The site on this class F sortase from Kribbella offers little to hold by charge. It consists largely of nonpolar side chains, scattered across loops, strands and a helical segment, with some threonines and exposed backbone available for hydrogen bonds. A binder has to cover this uneven surface without crowding it or burying polar groups that lack partners.

Target sequence: MLLPQIAVSAQVIPIAADGGILTPPSNPRAVGWWSAGAQPGARIGSAVMTAHTVHTGGGAFDDLDKLRPGALVTVITSTGRITYVVTSMTNYPKQSLAKHATELFDQTTSGRLVLVTCEDWNGKVYLSNAVALAEPVR

Starting nanobody (VHH): QVQLVESGGGLVQAGGSLRLSCAASRSEYPIAVDGWYRQAPGKQRELVADILLSGITNYADSVKGRFTIARDNAKNTAYLQMNSLKPEDTAVYYCNAVLSGGIPPPLWGQGTQVTVSS

Folding the sequences together gives this model.
């Protein structure tokens, strides 16, 4: 995965929801793709990806909340490149993500990319989730 | 893993009633949102009703006043009471749930058929 606007170059590995929640890969520099959701480049559904935000640095999605609409995201697969354009960047306060999760992770939409991480560290816990939506170019 | 199992569907005459149930297996995280969606042949899946942990409910305009969503937290089960059923309500009904915690992808049941004959 390449996110030039925030200087991200990261390996993407499959992850599953354990106990009904997604946990990013143990490697903080890696990105996890939710394997029960749509594949990157699928014509239908949301390809959901998450990574760590580390308040001291080193997380692949440390700067995810700095993406702006129009930013490019490239996913490189064994079959080629898939380029997306960010269409929205939204911060969801703690517990607000659950109200929107069925919409954000909807597998019946036209093909899209959903990037999600925790953010807004207050010294103890992360207070929100950052969610970027991106659509395939063309 | 957390599983959702729907029950209570079937064949009913127009004007009749059905109660759908959605039982969730136990989870470390409480359910934050329970919902019911439906999909008729050749149509997109649509929200019918949902209920938040707070008790706030939402309904599709087409079912307001006829359908009621409720939740039994002790049984980890959501219910959809469907009254004054119409042939247009014929669909596969899916329950859905979103857990409180982490990054929660939505959970889906396998679906239960509701058929309303005229």
């Amino acid at each position: 995965m390449l996110l030039p606007q925030i200087a991200v170059s990261a390996q993407v590995i499959p992850i599953a929801a354990d106990g009904g929640i997604l946990t990013p890969p143990s490697n903080p520099r890696a990105v996890g793709w939710w394997s029960a959701g749509a594949q990157p480049g699928a014509r239908i559904g949301s390809a959901v990806m998450t990574a760590h935000t580390v308040h001291t640095g080193g997380g692949a999605f440390d700067d995810l909340d700095k993406l702006r609409p129009g930013a490019l995201v490239t996913v490189i697969t064994s079959t080629g490149r898939i380029t997306y354009v960010v269409t929205s960047m939204t911060n969801y306060p703690k517990q607000s993500l659950a109200k929107h999760a069925t919409e954000l992770f909807d597998q019946t939409t036209s093909g899209r990319l959903v990037l999600v991480t925790c953010e807004d560290w207050n010294g103890k816990v992360y207070l929100s989730n950052a969610v970027a939506l991106a659509e395939p170019v063309r | 893993q957390v599983q959702l199992v729907e029950s209570g569907g079937g064949l009913v005459q127009a004007g009749g009633s059905l109660r759908l149930s959605c039982a969730a297996s136990r989870s470390e995280y409480p359910i934050a949102v329970d919902g019911w969606y439906r999909q008729a042949p050749g149509k997109q899946r649509e929200l019918v009703a949902d209920i938040l942990l707070s008790g706030i409910t939402n309904y599709a305009d087409s079912v307001k006043g006829r359908f009621t969503i409720a939740r039994d937290n002790a049984k980890n089960t959501a219910y959809l009471q469907m009254n004054s059923l119409k042939p247009e309500d014929t669909a596969v009904y899916y329950c859905n749930a979103v857990l409180s915690g982490g990054i929660p992808p939505p959970l889906w049941g396998q679906g239960t058929q509701v058929t309303v004959s005229s």

Residues are numbered sequentially along each chain, without an antibody numbering scheme. All structures and rankings here come from computation, and none has been measured.

In the starting model, CDR3 supplies most contacts. Binder I103 forms a backbone hydrogen bond with target L22 and reaches the strands beside it, while prolines 104 to 106 cover neighbouring nonpolar residues. Binder Y37, N96 and W108 converge on target T102. This design is the first lead.

## Candidate 1: Y29N + V98L

The pair ranks far worse than the current lead. Binder Y29, in CDR1, lies against target I21, and binder V98, in CDR3, meets the helical target residues A98 and A101. Asparagine gives up an aromatic surface, while leucine needs more room against the helix. Either could be responsible, but the model finds no reliable binding arrangement to inspect.

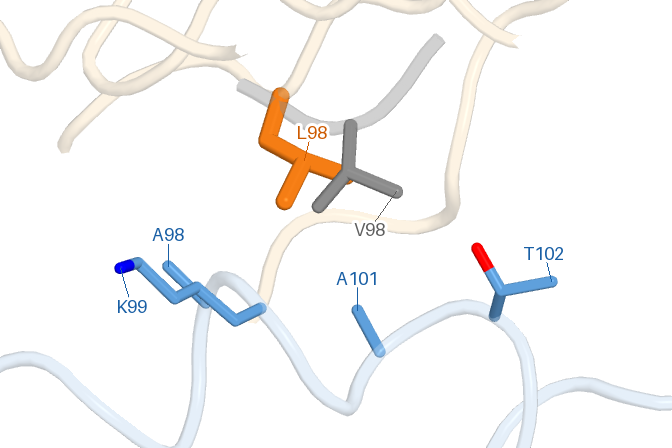
Binder V98L beside target A98, K99, A101 and T102, with the old side chain gray, the new one orange and the target blue. The close-ups each come from a single predicted structure, whose polar contacts are dashed; the description keeps to bonds found in a majority of the models.

## Candidate 2: P106K

P106K also ranks far worse. The CDR3 proline rests on target T102 and F105, and with lysine the complex cannot be placed with confidence. A flexible, charged side chain probably suits this patch poorly, and the loop loses a backbone restraint as well.

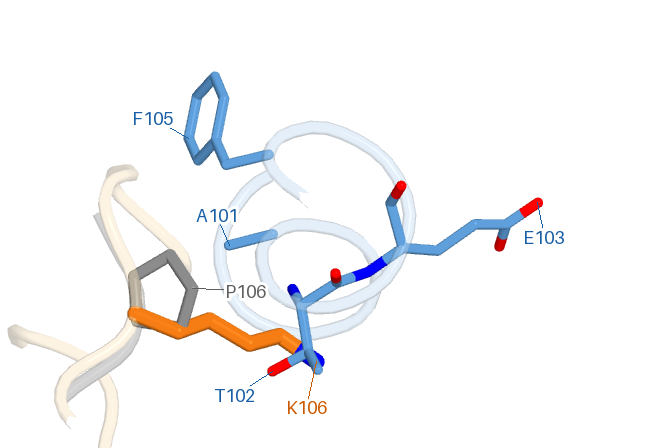
Binder P106K, overlaid on the earlier pose, near target A101, T102, E103 and F105.

## Candidate 3: L52V

With L52V, the design ranks better. The CDR2 leucine touches target K99, whereas the shorter valine makes no persistent contact. The leucine contact is evidently dispensable, though the contacts do not explain the gain. L52V is carried forward.

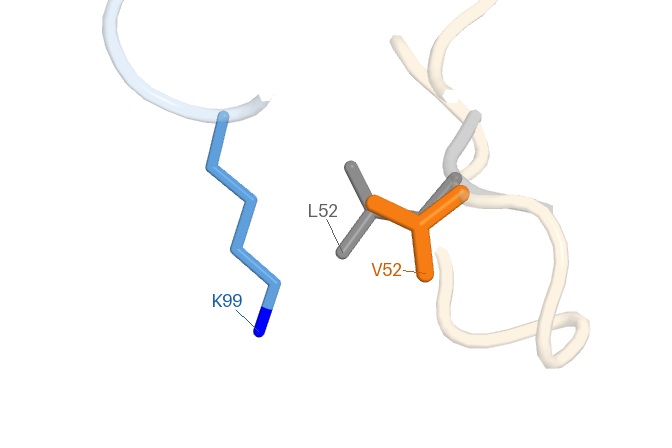
Binder L52V and target K99.

## Candidate 4: G102V + P104L

This candidate ranks far worse than the current lead. In CDR3, G102 only grazes target I21 and L97, and P104 sits against L97. The mutant has no dependable pose. Glycine permits unusual backbone angles and proline restricts them, so replacing both may disturb the loop on either side of binder I103.

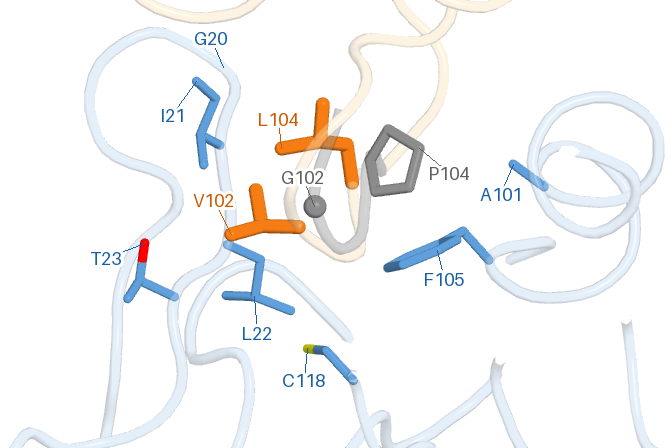
Binder P104L and G102V among target G20, I21, L22, T23, A101, F105 and C118.

## Candidate 5: G101L + I103Y

The ranking is again far worse. Binder G101 scarcely meets target I21, but binder I103 nestles among target L22, T50, F105 and V116. Both replacements add bulk to CDR3, and crowding is plausible, although the predicted complex is too uncertain to locate it.

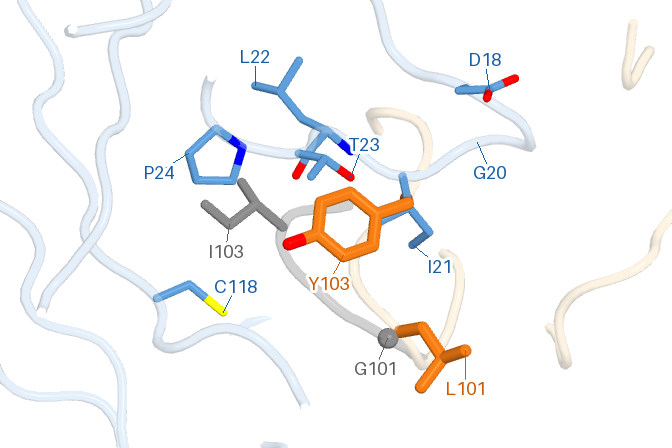
Binder I103Y and G101L, overlaid on the earlier pose, near target D18, G20, I21, L22, T23, P24 and C118.

## Candidate 6: G102P + P106A

Together these mutations rank far worse, and no credible pose emerges. Proline stiffens the CDR3 backbone at position 102, while alanine removes the ring that covers target T102 and F105. Both replacements tried at binder 106 accompany large losses, though here the two mutations cannot be separated.

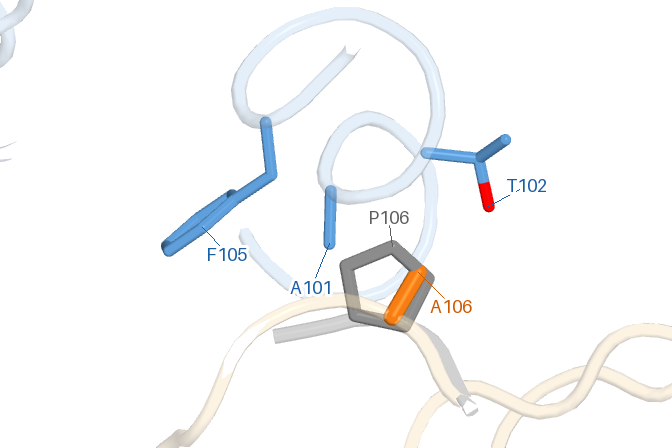
Binder P106A, overlaid on the earlier pose, beside target A101, T102 and F105.

## Candidate 7: N96Y + G102T

This combination ranks worse. Binder N96 hydrogen-bonds to target T102, whereas tyrosine only packs against it, and binder Y37 gains a hydrogen bond there. The new CDR3 threonine reaches target C118, and binder P106 gains target A101. However, binder L99 loses target I21 and binder P104 loses target L97. The loop appears to settle differently, at a cost that the new contacts do not repay.

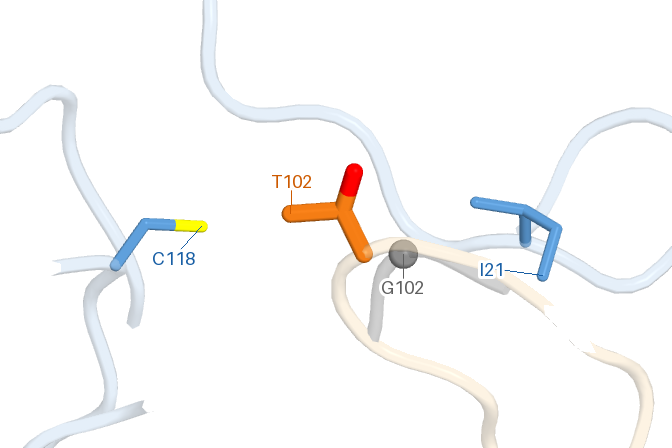
Binder G102T with target I21 and C118.

## Candidate 8: G101E

On its own, G101E ranks far worse than the current lead. Like the glycine, the CDR3 glutamate only brushes target I21, and it adds a faint contact with target Q95. Binder P106 gains target A101. These small changes do not account for so large a drop.

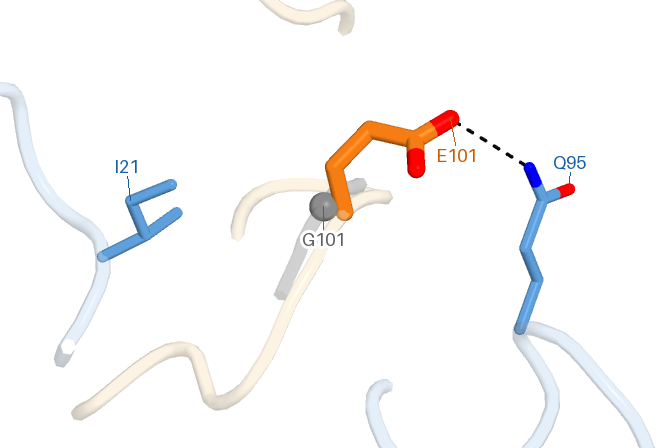
Binder G101E near target I21 and Q95.

## Candidate 9: V33T + P104I

A far worse ranking follows, with the binder's placement left uncertain. Threonine puts a hydroxyl where CDR1 V33 touches the nonpolar target A98. Isoleucine removes the ring from binder position 104, beside target L97. This is the second large loss involving that proline, both times alongside another mutation.

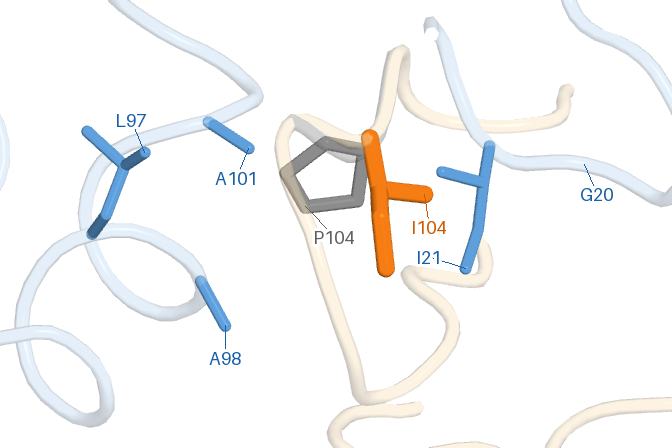
Binder P104I among target G20, I21, L97, A98 and A101.

## Candidate 10: P105I

P105I ranks better. Isoleucine keeps the CDR3 proline's contacts with target A17, L22, W34 and F105 and adds a backbone hydrogen bond with target G20. Proline has no amide hydrogen to donate, so the likely benefit is a freed backbone donor with the nonpolar coverage preserved. Nearby, binder P104, P106 and L107 gain contacts with target A98, A101 and G20, respectively. The current lead now carries L52V + P105I.

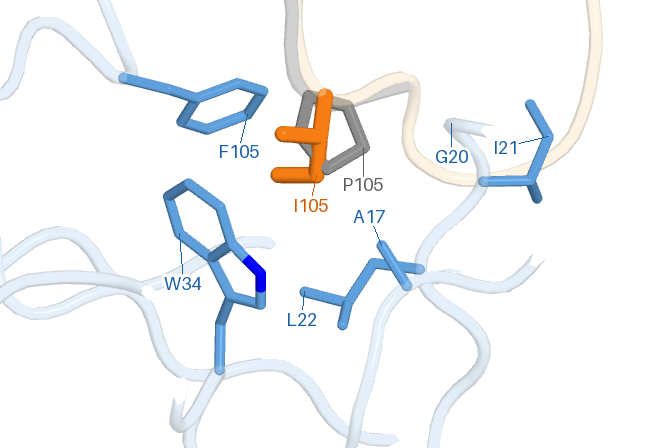
Binder P105I with target A17, G20, I21, L22, W34 and F105.

## Candidate 11: I103Y

Tyrosine at binder 103 ranks worse. The lead's isoleucine contacts target L22, F105, V116 and C118. Tyrosine keeps the backbone bond to L22, adds target P24 and T117, and hydrogen-bonds to the C118 backbone, but it loses target F105. The pocket seems to suit a compact aliphatic group better than a long polar ring, even one that makes more contacts.

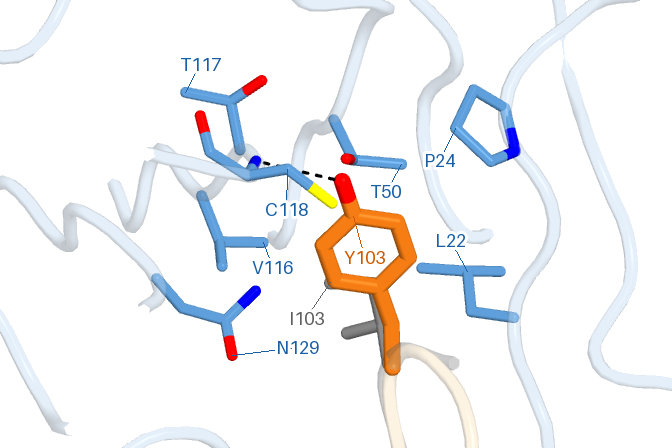
Binder I103Y among target L22, P24, T50, V116, T117, C118 and N129.

## Candidate 12: I103V

I103V leaves the ranking about level. Valine retains the backbone bond and touches the same target residues, L22, F105, V116 and C118. Both side chains branch at the beta carbon, and isoleucine's extra carbon apparently adds little. The lead keeps isoleucine.

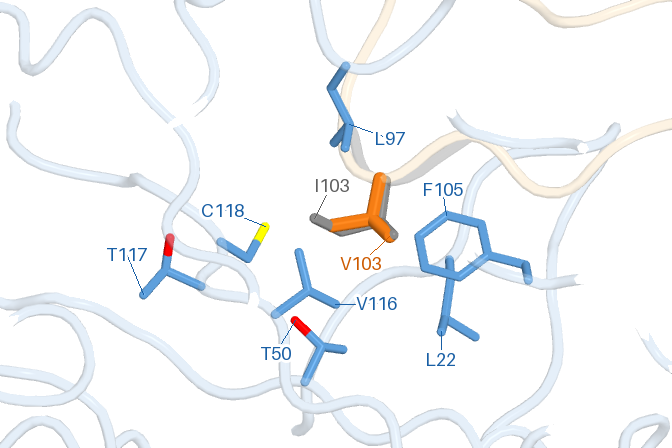
Binder I103V among target L22, T50, L97, F105, V116, T117 and C118.

## Candidate 13: G101L + I103L

The two leucines rank worse than the current lead. Binder L101 only skims target I21 and Q95. Binder L103 keeps the backbone bond but trades target C118 for T50, and binder P104 loses target L97. Altered branching may shift the loop in the pocket, though the mutation at 101 could equally be responsible.

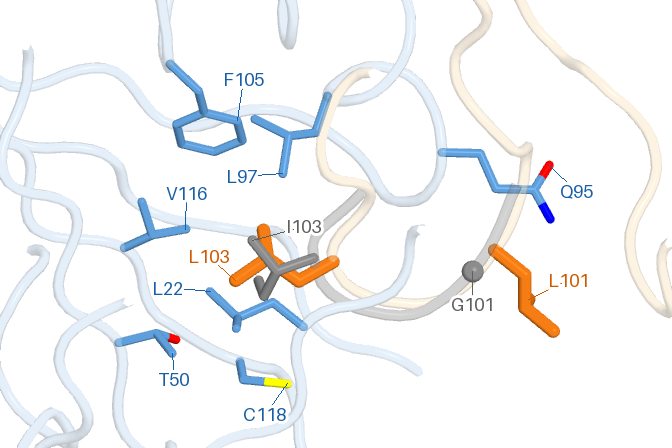
Binder I103L and G101L near target L22, T50, Q95, L97, F105, V116 and C118.

## Candidate 14: D34N + G101E

This pair ranks better and joins the lead. Binder position 34, in CDR1, has no lasting target contact as either residue, and binder 101 still only grazes target I21, so contacts offer no explanation. G101E alone ranks far worse in candidate 8, but the background now includes P105I. D34N might offset the added negative charge, or the revised loop might tolerate glutamate. Neither mutation can be credited separately.

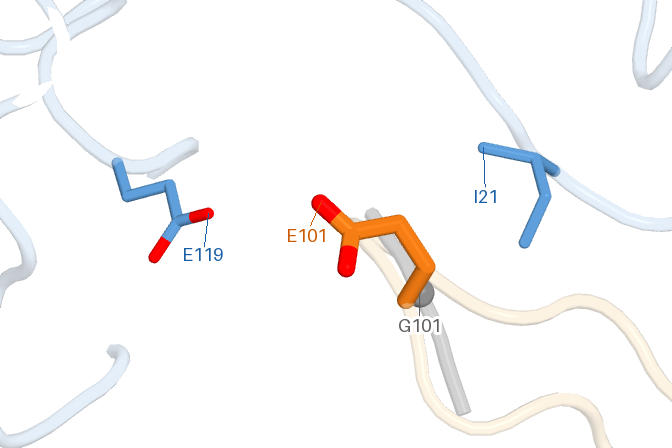
Binder G101E near target I21 and E119.

## Candidate 15: E28K

Reversing this CDR1 charge leaves the ranking essentially unchanged. Neither side chain engages the target steadily, and binder V33 loses its contact with target A98 without evident cost. The mutation is not retained.

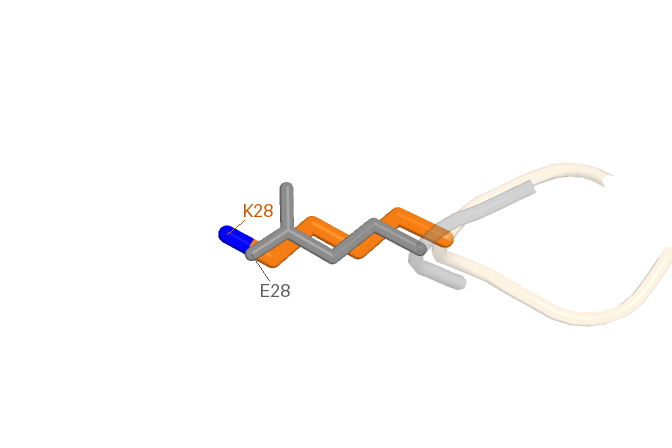
Binder E28K, with no target residue close enough to be drawn.

## The resulting design

The best design is candidate 14, carrying D34N + L52V + G101E + P105I. It ranks far better than the start, and its interface is predicted with confidence.

Final sequence: QVQLVESGGGLVQAGGSLRLSCAASRSEYPIAVNGWYRQAPGKQRELVADIVLSGITNYADSVKGRFTIARDNAKNTAYLQMNSLKPEDTAVYYCNAVLSEGIPIPLWGQGTQVTVSS

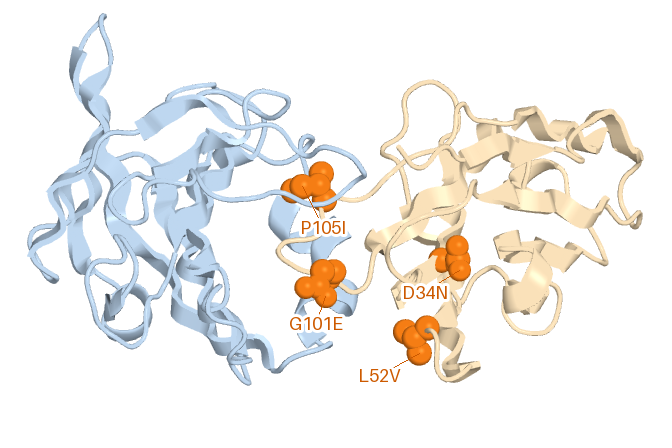
The whole final complex, with the target pale blue, the binder pale orange and side chains that differ from the start as orange spheres.

The predictions favor a nonpolar CDR3 segment secured by backbone hydrogen bonds to target G20 and L22. Binder 103 is best kept isoleucine or valine, facing target L22, F105, V116 and C118. Binder 105 benefits from isoleucine, which covers target A17, L22, W34 and F105 while offering a backbone amide. Proline remains the preferred choice at binder 106 and, on less direct evidence, at 104, both against the helical segment. Around this core, binder Y29 and L99 cover target I21, V33 and V98 meet target A98, and Y37, N96 and W108 hold target T102, although none is tested alone.

The predictions disfavor tyrosine at binder 103 and lysine at 106. Every candidate replacing binder G102 also ranks worse, always with a second mutation, and glutamate at 101 is supported only alongside D34N and P105I. Binder 52 needs no contact with target K99, and charge at binder 28 appears to matter little.